# Side-chain swaps in a minibinder against thioredoxin

The target is thioredoxin: MKVTVQLFTAKWCGPCKIYKPLVRKLMKDSNAKFEEFDADEDDEAFRKLNVKNVPTLIVFNDGVQAASVIGAVRKAELLDKLGEWHVFDDS

The starting design is this minibinder: GEEEKEERRKKAIETLKEFINDLKKIYEYRKKGKKYKDKKKYASEGQSFEELYYAGIEFAEDNGVTEKDIEKIKKLLEKLVKLEKELLKNQ

A model of the two together, with the target as the first chain:
């Protein structure tokens, strides 16, 4: 199973500024594909997935959207959701 | 080593200053009955300042910010949380 994590943020987004480093750090411990998109530079990516809020994190399993996390959630909640969706599996 | 830890700590403090300043901007917009960055089409307004307080403090702790600096950050964020709560009482 291929797992992809996409993080949607913006330069003007205060919560994004503390969330991006957290997500990046956690994704270093994962074999999942990790992509970051910026609201001012990657408008097409936002439109394709109907992303209305930043920060938003979306998990895909084999190209199909499996989960989303809206907002800058705390580390424990983020870890729990990412683990639930196999982001840290060894495959 | 020690130089990398100090650089991470310094960068974290700068990030927290930006985060706090952005929350102040969000508060001022909400006080006027406007959405912050309405013209950008993507909202970052769905989280309470209390939720963001805990996320911000966790970020500071995870990035080695000293206890003295964390106390300063707490006071600034607590002021914003209180302001938001007062604003919601008047709606």
């Amino acid at each position: 199973m291929k797992v992809t994590v996409q993080l949607f943020t913006a330069k003007w987004c205060g919560p994004c500024k503390i969330y991006k480093p957290l997500v990046r750090k956690l994704m270093k411990d994962s074999n999942a594909k990790f992509e970051e998109f910026d609201a001012d530079e990657d408008d097409e990516a936002f439109r394709k997935l109907n992303v209305k809020n930043v920060p938003t994190l979306i998990v895909f399993n084999d190209g199909v959207q499996a989960a989303s996390v809206i907002g800058a959630v705390r580390k424990a909640e983020l870890l729990d959701k990412l683990g639930e969706w196999h982001v840290f599996d060894d495959s | 080593g020690e130089e990398e830890k100090e650089e991470r700590r310094k960068k974290a403090i700068e990030t927290l200053k930006e985060f706090i300043n952005d929350l102040k901007k969000i508060y001022e917009y909400r006080k006027k009955g406007k959405k912050y960055k309405d013209k950008k089409k993507y909202a970052s307004e769905g989280q309470s300042f209390e939720e963001l307080y805990y996320a911000g403090i966790e970020f500071a702790e995870d990035n080695g910010v000293t206890e003295k600096d964390i106390e300063k950050i707490k006071k600034l964020l607590e002021k914003l949380v209180k302001l938001e709560k007062e604003l919601l009482k008047n709606q």

All structures and effects described here come from a structural model, so they are plausible predictions that no experiment has checked.

## The helices facing the target's Ile18

The first mutant is F19W. In the starting design, which serves as the working design, Phe19 on binder helix 1 rests against the target's Gly14, Pro15 and Ile18. Predicted affinity decreases sharply, and the model cannot place the mutant reliably on the target. Tryptophan is also aromatic, but its larger double ring probably does not fit this close to the target's helix.

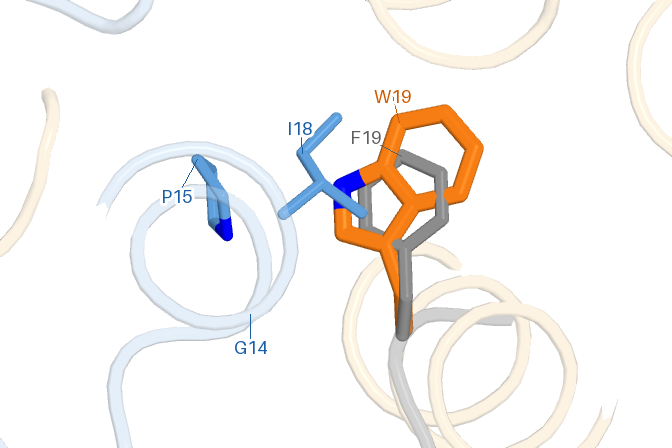
The F19W swap beside the target's Gly14, Pro15 and Ile18, with the old side chain in gray, the new one in orange and target residues in blue. Throughout, dashed lines are the polar contacts of just the one model drawn; a bond that most other predictions lack is treated as absent in the text.

A55Y changes a small residue on binder helix 2 that only grazes the target's Ile18, Ala72 and Arg74. The swap is predicted to impair binding severely. Again no dependable pose emerges, which suggests that whatever room lies around the alanine is too little for a long, rigid tyrosine.

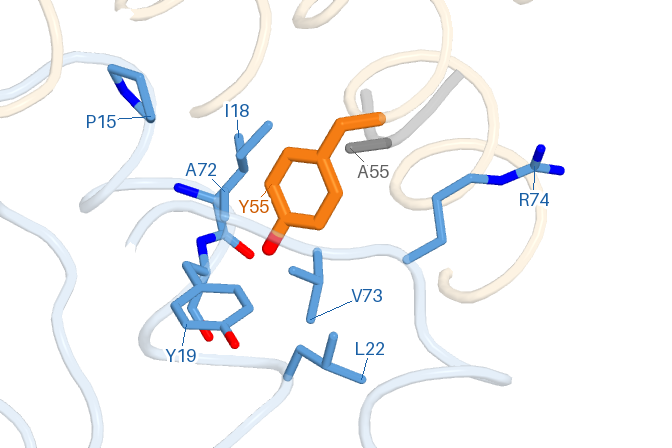
The A55Y swap among target residues including Ile18, Tyr19, Leu22, Ala72 and Arg74.

One turn along the same helix, the binder's Phe59 lies on the target's Ile18 and Pro21. With F59P, the design is expected to be a much weaker binder, and its position on the target becomes uncertain. Proline removes the aromatic surface and lacks the backbone NH that a helix needs, so it may damage both the contact and the helix that presents it.

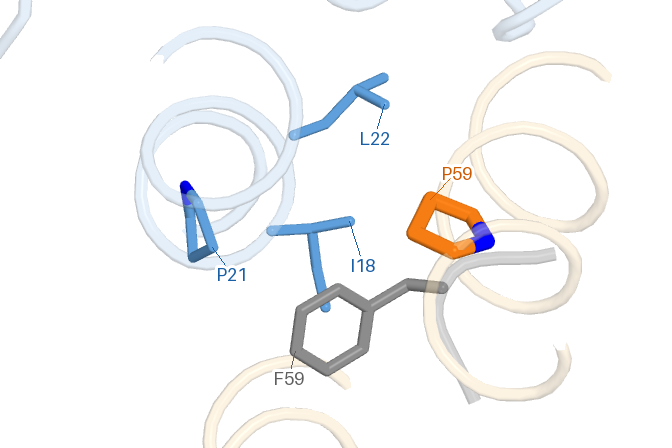
The F59P swap beside the target's Ile18, Pro21 and Leu22.

## Gln47 and the surrounding helical surface

The binder's Gln47, in the loop before helix 2, touches the target's Gly71 and Ala72 and hydrogen bonds to the Ala72 backbone. Q47I brings a large decrease in predicted affinity. Isoleucine keeps both neighbors and reaches the target's Pro15, but it cannot make the hydrogen bond, and the binder's Glu58 stops packing against the target's Lys75. The added nonpolar contact seems a poor exchange for a polar anchor on exposed backbone.

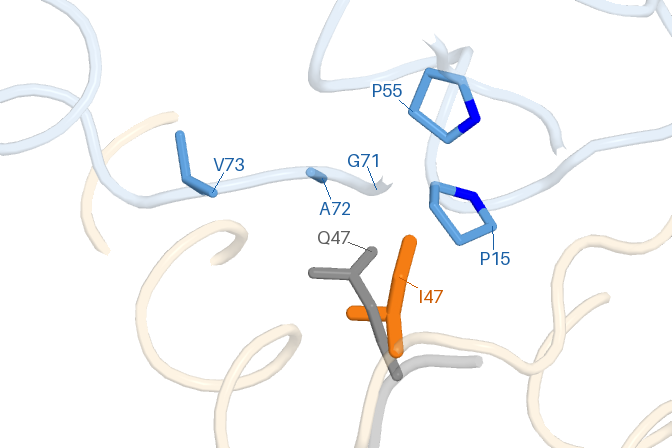
The Q47I swap near the target's Pro15, Gly71 and Ala72.

T15E/Q47T/E58D alters that same glutamine, along with Thr15, which leans on the target's Lys17, and Glu58, which lies against the target's Lys75 and hydrogen bonds to its backbone. The combination is predicted to impair binding greatly. Thr47 and Asp58 retain their predecessors' contacts, while Glu15 only brushes Lys17 and the binder's Phe19 leaves the target's Gly14. These modest changes hardly explain so large a drop, and no single swap can be blamed.

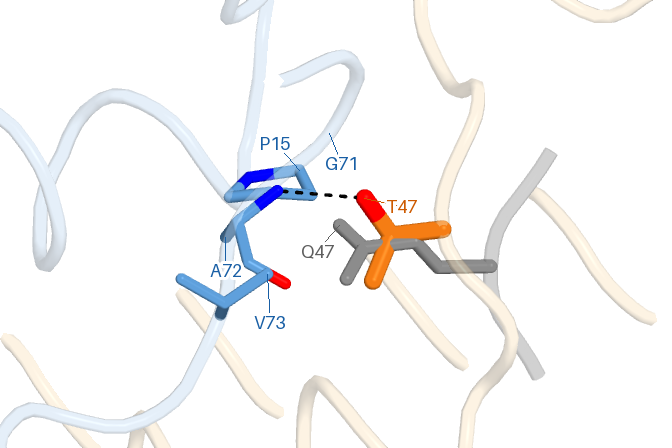
The Q47T swap of the triple mutant, near the target's Pro15, Gly71, Ala72 and Val73.

R8A trims a side chain on binder helix 1 that has no lasting contact with the target. Predicted affinity is essentially unchanged. Ala8 makes no contact either, although the binder's Glu18 now touches the target's Lys17. The position appears to contribute little, and the swap is not kept.

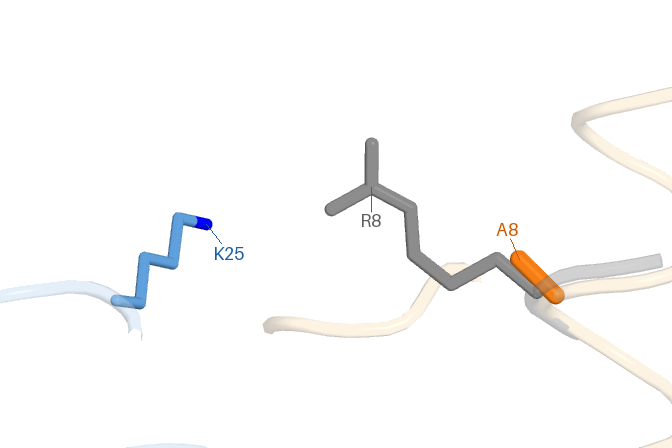
The R8A swap, shown with the target's Lys25.

Next comes F19L/A43G/L52Y. Phe19 covers the target's Gly14, Pro15 and Ile18, Ala43 in the binder's loop pairs its backbone with those of the target's Lys52 and Val54, and Leu52 on helix 2 meets the target's Pro15. This mutant is expected to be a weaker binder. Leu19 no longer reaches Ile18, Gly43 keeps only the bond to Val54, and Tyr52 adds contact with the target's Ala72. The salt bridge to the target's Lys17 passes from the binder's Asp22 to its Glu18. A loop loosened by glycine could be responsible, but the three effects cannot be separated.

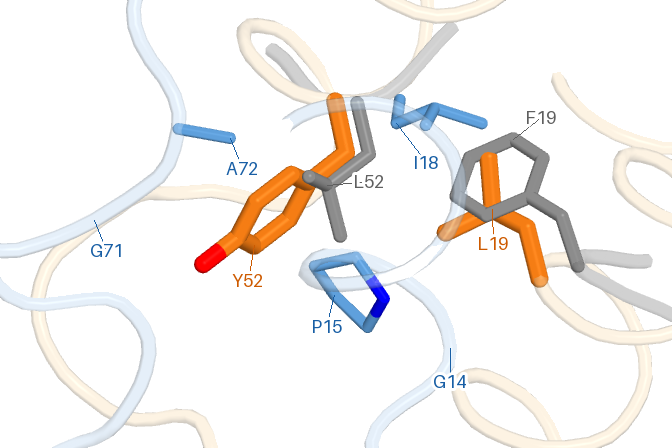
The F19L and L52Y swaps around the target's Gly14, Pro15, Ile18, Gly71 and Ala72.

Leu16 on binder helix 1 makes only glancing contact with the target's Ile18. L16H is predicted to impair binding. The histidine has no steady target partner, and a new hydrogen bond from the binder's Asp22 to the backbone of the target's Gly14 does not compensate. Leucine may matter chiefly for the binder's own packing, where a polar ring would sit less comfortably.

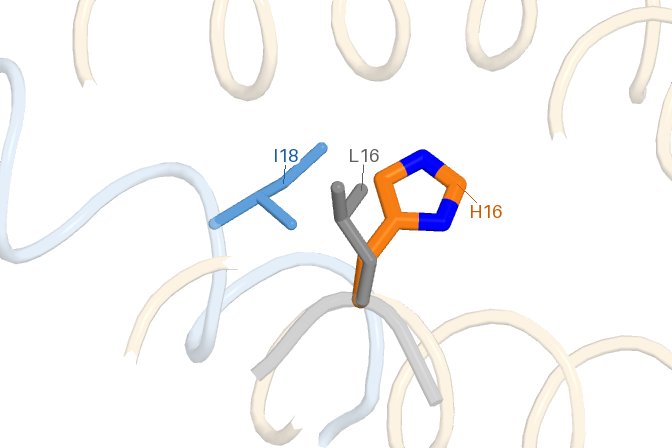
The L16H swap near the target's Ile18.

## The loop around the target's Trp12 and the neighboring helices

K40E reverses the charge of a binder loop residue that lies against the target's Trp12. Predicted affinity increases, and this mutant becomes the working design. Glu40 has no consistent contact with the target, so the contacts do not explain the gain. A change in the loop's preferred shape or charge balance is one possibility.

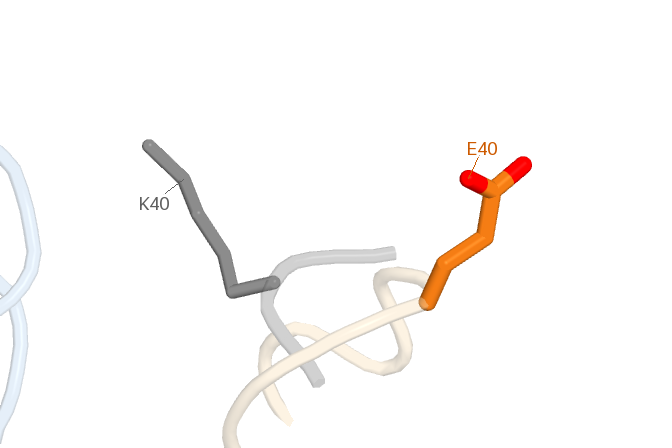
The K40E swap, with the old binder laid onto the new pose and no target residue close enough to be drawn.

The binder's Tyr42 nestles among the target's Trp12, Ala39, Phe46, Val51 and Lys52, and hydrogen bonds to the target's Asp43. Y42F, which removes only the hydroxyl, is expected to give a weaker binder. The ring keeps most of its neighbors, but the Asp43 bond and Val51 contact disappear, as do the backbone bonds from the binder's Ala43 to the target's Lys52 and Val54. The hydroxyl probably positions the ring and thereby holds the adjoining backbone in register.

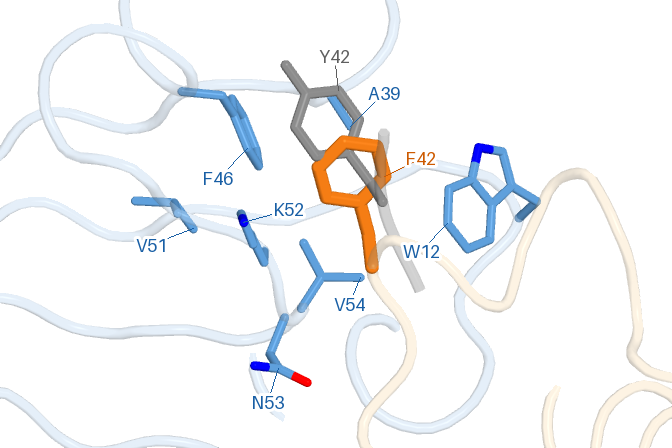
The Y42F swap among target residues including Trp12, Ala39, Phe46, Val51 and Lys52.

F59W enlarges the helix 2 ring that covers the target's Ile18 and Pro21. Predicted affinity decreases steeply, and the model finds no convincing bound arrangement. Tryptophan is compatible with a helix, unlike the proline tried here earlier, so this result points to a need for a particular size and shape.

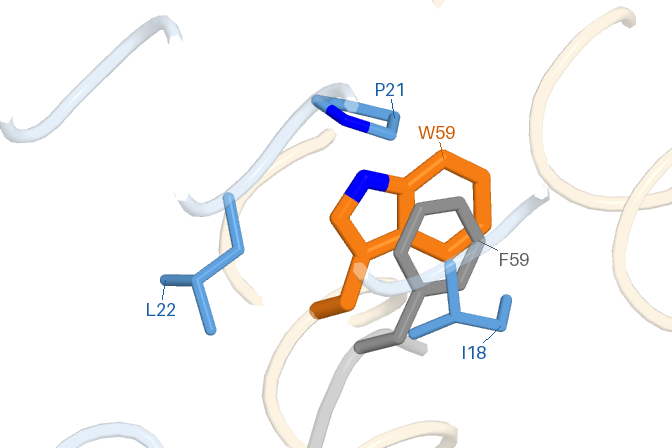
The F59W swap beside the target's Ile18, Pro21 and Leu22.

In the working design, Glu58 lies along the target's Arg74 and Lys75 and hydrogen bonds to the Lys75 backbone. E58T is predicted to impair binding badly. Threonine still touches Lys75 but loses the hydrogen bond and the Arg74 contact, and the binder's Ala43 loses its backbone bond to the target's Val54. A short, neutral side chain likely lacks both the reach and the charge that suit this basic patch.

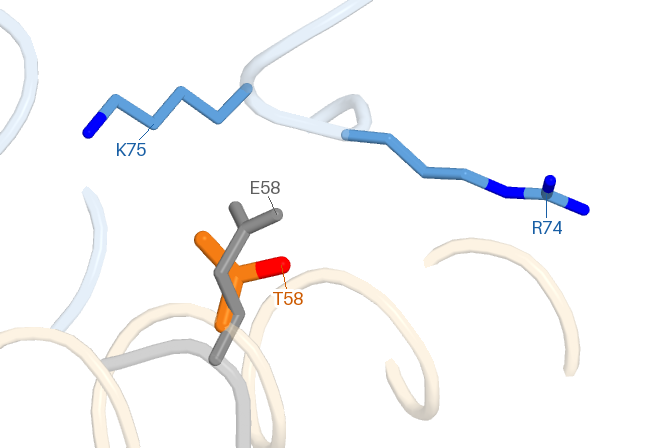
The E58T swap beside the target's Arg74 and Lys75.

Back in the binder's loop, Ser44 hydrogen bonds to the backbone of the target's Val54. S44V is predicted to improve binding, and it joins K40E in the working design. Valine gives up the hydrogen bond and instead packs against the target's Trp12, Cys13 and Pro15, which belong to thioredoxin's active-site motif. Covering this nonpolar surface is apparently worth more than the serine's polar contact.

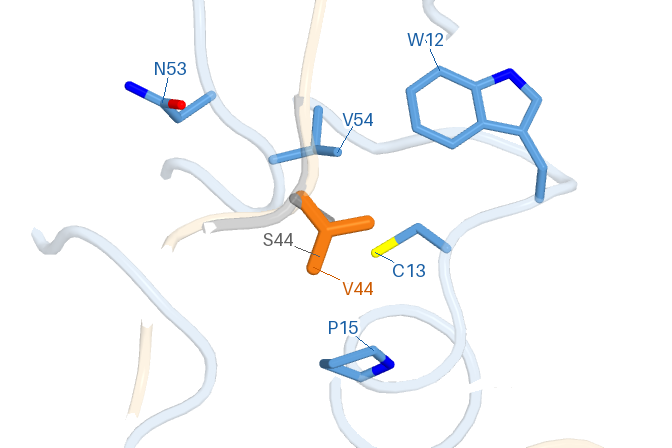
The S44V swap near the target's Trp12, Cys13, Pro15 and Val54.

I26K puts a charge on binder helix 1 where isoleucine just skims the target's Pro15. Predicted affinity decreases. Lys26 finds no stable partner on the target, and the binder's Asp22 loses its salt bridge to the target's Lys17. The binder's Glu18 now touches that lysine, and its Lys37 and Lys39 replace its Asp38 against the target's Trp12. This reshuffling suggests that isoleucine helps support the loop from within the binder.

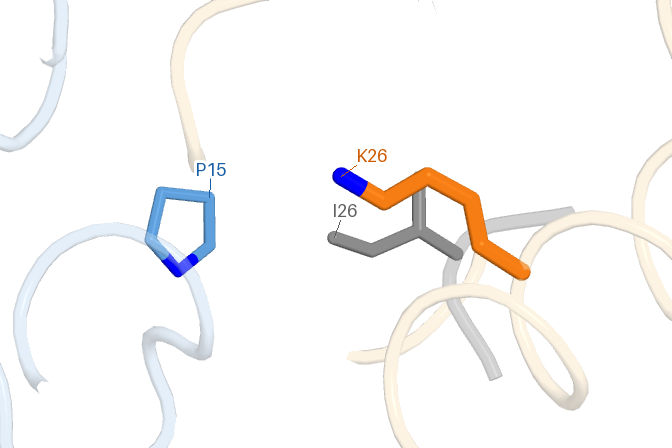
The I26K swap near the target's Pro15.

The binder's Asp38, also in the loop, touches the target's Trp12 and sits near a like charge, the target's Asp40. The D38I mutant is expected to be a far weaker binder. Isoleucine keeps the Trp12 contact and removes the repulsion, but the binder's Lys41 now approaches the target's positively charged Arg47. Farther off, the binder's Glu58 and Asp62 lose their packing and salt bridge, respectively, with the target's Lys75. The aspartate may shape the loop in a way that sets the whole pose.

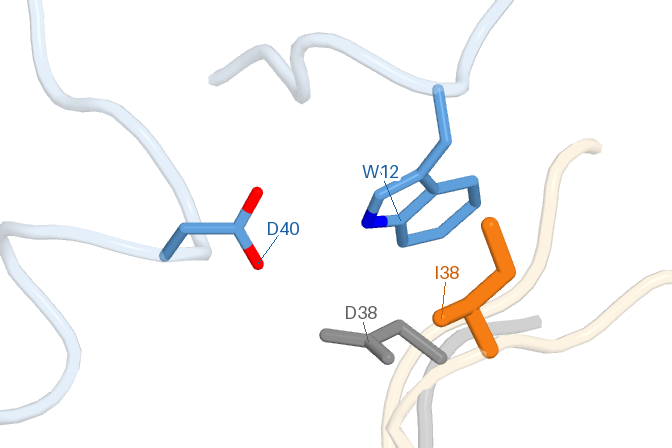
The D38I swap beside the target's Trp12 and Asp40.

## The hydrophobic center and its polar rim

F19V/K37P/A55V touches both helices and the loop. Phe19 sits on the target's Gly14, Pro15 and Ile18, Lys37 by now barely reaches the target's Trp12, and Ala55 grazes the target's Ile18, Ala72 and Arg74. Predicted affinity increases, and all three swaps enter the working design.

Val19 keeps Gly14 and Ile18, Pro37 settles on Trp12, and Val55 packs against the target's Ile18, Tyr19, Leu22 and Val73. The binder's Gln47 gains the target's Pro15, while its Glu51 touches Val73 and hydrogen bonds to the Arg74 backbone. In exchange, the binder's Thr15 and Asp22 lose the target's Lys17, and its Asp38 leaves Trp12. Valine plausibly fills a hollow at position 55 that tyrosine overfilled, with less bulk at position 19 letting helix 2 settle closer, but no swap can be credited individually.

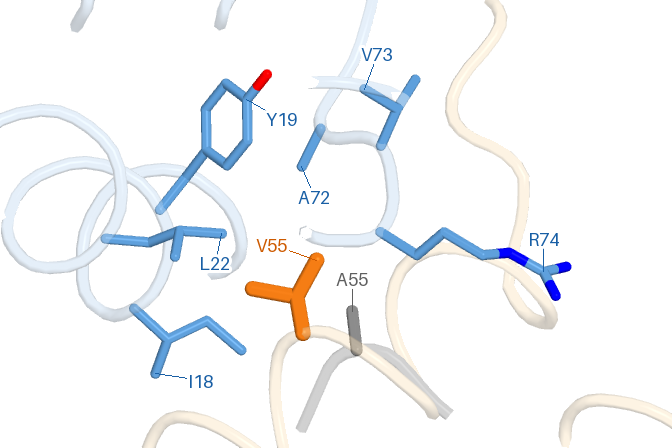
The A55V swap of the triple mutant, among the target's Ile18, Tyr19, Leu22, Ala72, Val73 and Arg74.

In V19D/A43I/L52M, the outgoing valine touches the target's Gly14 and Ile18, the alanine pairs with the backbones of the target's Lys52 and Val54, and the leucine rests on the target's Pro15 and Ile18. Together the swaps are predicted to impair binding severely. Each new residue keeps those contacts, yet the binder's Val55 parts from the target's Ile18 and Tyr19, and its Gln47 from the target's Gly71. Placing a charged aspartate against nonpolar surface is a likely cost, although the other swaps may contribute.

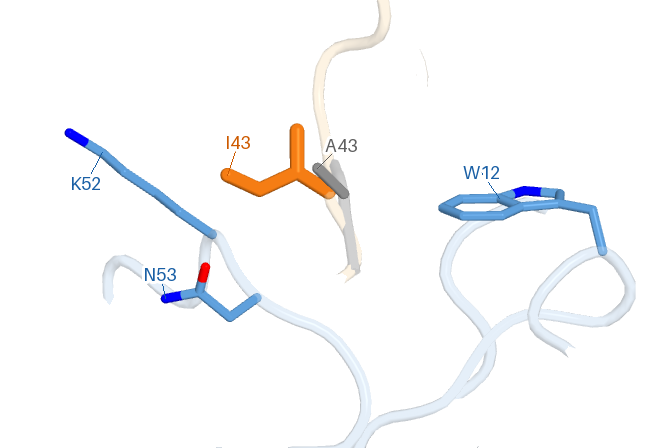
The A43I swap of the triple mutant, near the target's Trp12, Lys52 and Asn53.

Asp22 on binder helix 1 touches the target's Gly14 and hydrogen bonds to its backbone. With D22R, predicted affinity decreases. Arginine only brushes the target's Trp12 and Gly14. The binder's Tyr42 gains a backbone bond to the target's Val54, but its Pro37 leaves Trp12, its Lys41 loses a salt bridge to the target's Asp43, and its Ala43 releases the target's Lys52. Gly14 lies at the start of a helix, where free backbone NH groups generally suit a small acid better than a long, positive side chain.

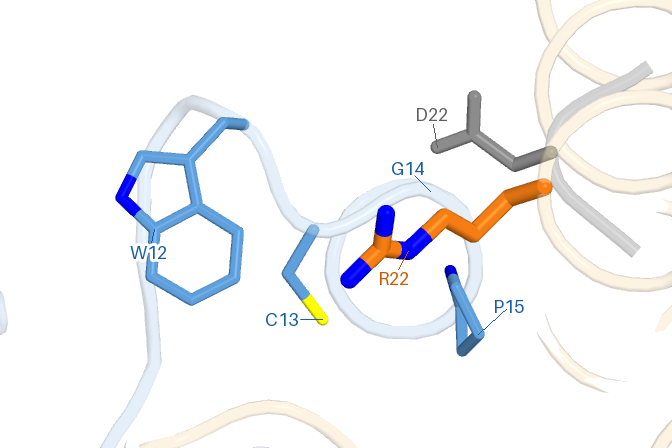
The D22R swap near the target's Trp12, Cys13, Gly14 and Pro15.

Y36E/E58K/F59L replaces a loop tyrosine that skims the target's Trp12, the glutamate that now forms a salt bridge with the target's Lys75, and the phenylalanine on the target's Ile18 and Pro21. The mutant is expected to be a much weaker binder. Glu36 makes no steady contact, Lys58 sets its positive charge beside Lys75, and Leu59 keeps both of the ring's partners. The binder's Thr15 and Val44 pick up the target's Lys17 and Pro15, respectively, while its Pro37 and Glu51 lose packing on Trp12 and Arg74. Charge repulsion is a reasonable suspect, though it is not tested alone.

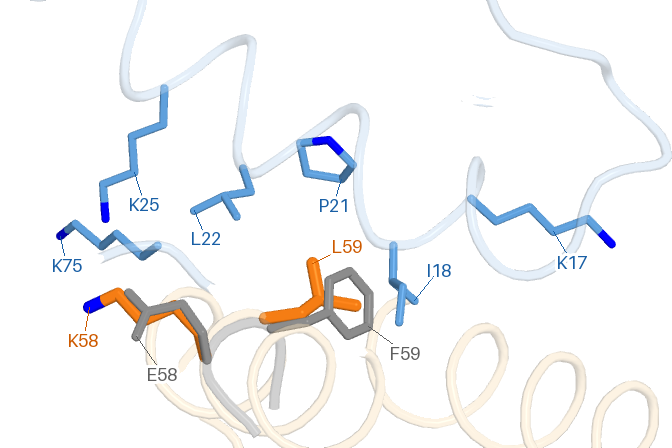
The F59L and E58K swaps near target residues including Ile18, Pro21, Lys25 and Lys75.

## The interface as a whole

The best design carries F19V/K37P/K40E/S44V/A55V. It is expected to be a far stronger binder than the starting design, and its interface is modelled with confidence.

Its sequence is: GEEEKEERRKKAIETLKEVINDLKKIYEYRKKGKKYPDKEKYAVEGQSFEELYYVGIEFAEDNGVTEKDIEKIKKLLEKLVKLEKELLKNQ

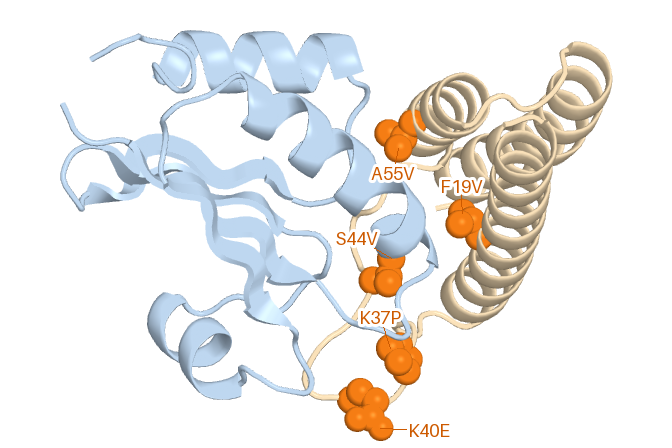
The whole final complex, with the target in pale blue, the binder in pale orange and the side chains that differ from the start as orange spheres.

The predictions favor a closely fitted nonpolar center around the target's Ile18, supplied by the binder's Val19, Leu52, Val55 and Phe59. Val55 also reaches the target's Tyr19, Leu22 and Val73, though the valines at 19 and 55 are supported only as part of a group with Pro37. Phenylalanine is the favored residue among those tried at 59.

In the binder's loop, the predictions favor tyrosine at 42, with its ring against the target's Trp12 and Phe46 and its hydroxyl on the target's Asp43. Next to it, Ala43 pairs with the backbones of the target's Lys52 and Val54, and a small hydrophobic side chain at 44 covers the target's Cys13. Gln47 provides a polar anchor on the backbone of the target's Ala72. Glutamate is preferred over lysine at 40, for reasons the contacts leave open.

Around the rim, the modelled interface pairs binder acids with target bases: Glu18 with Lys17, Glu51 with Arg74, Glu58 with Lys75 and Asp62 with Lys25. The binder's Asp22 adds a hydrogen bond to the backbone of the target's Gly14.

The predictions argue against tryptophan at binder positions 19 and 59, tyrosine at 55 and proline at 59. They also disfavor removing the hydroxyl at 42, the polar group at 47 or the acids at 22, 38 and 58. Leu16 and Ile26 appear best kept hydrophobic, even though they hardly touch the target.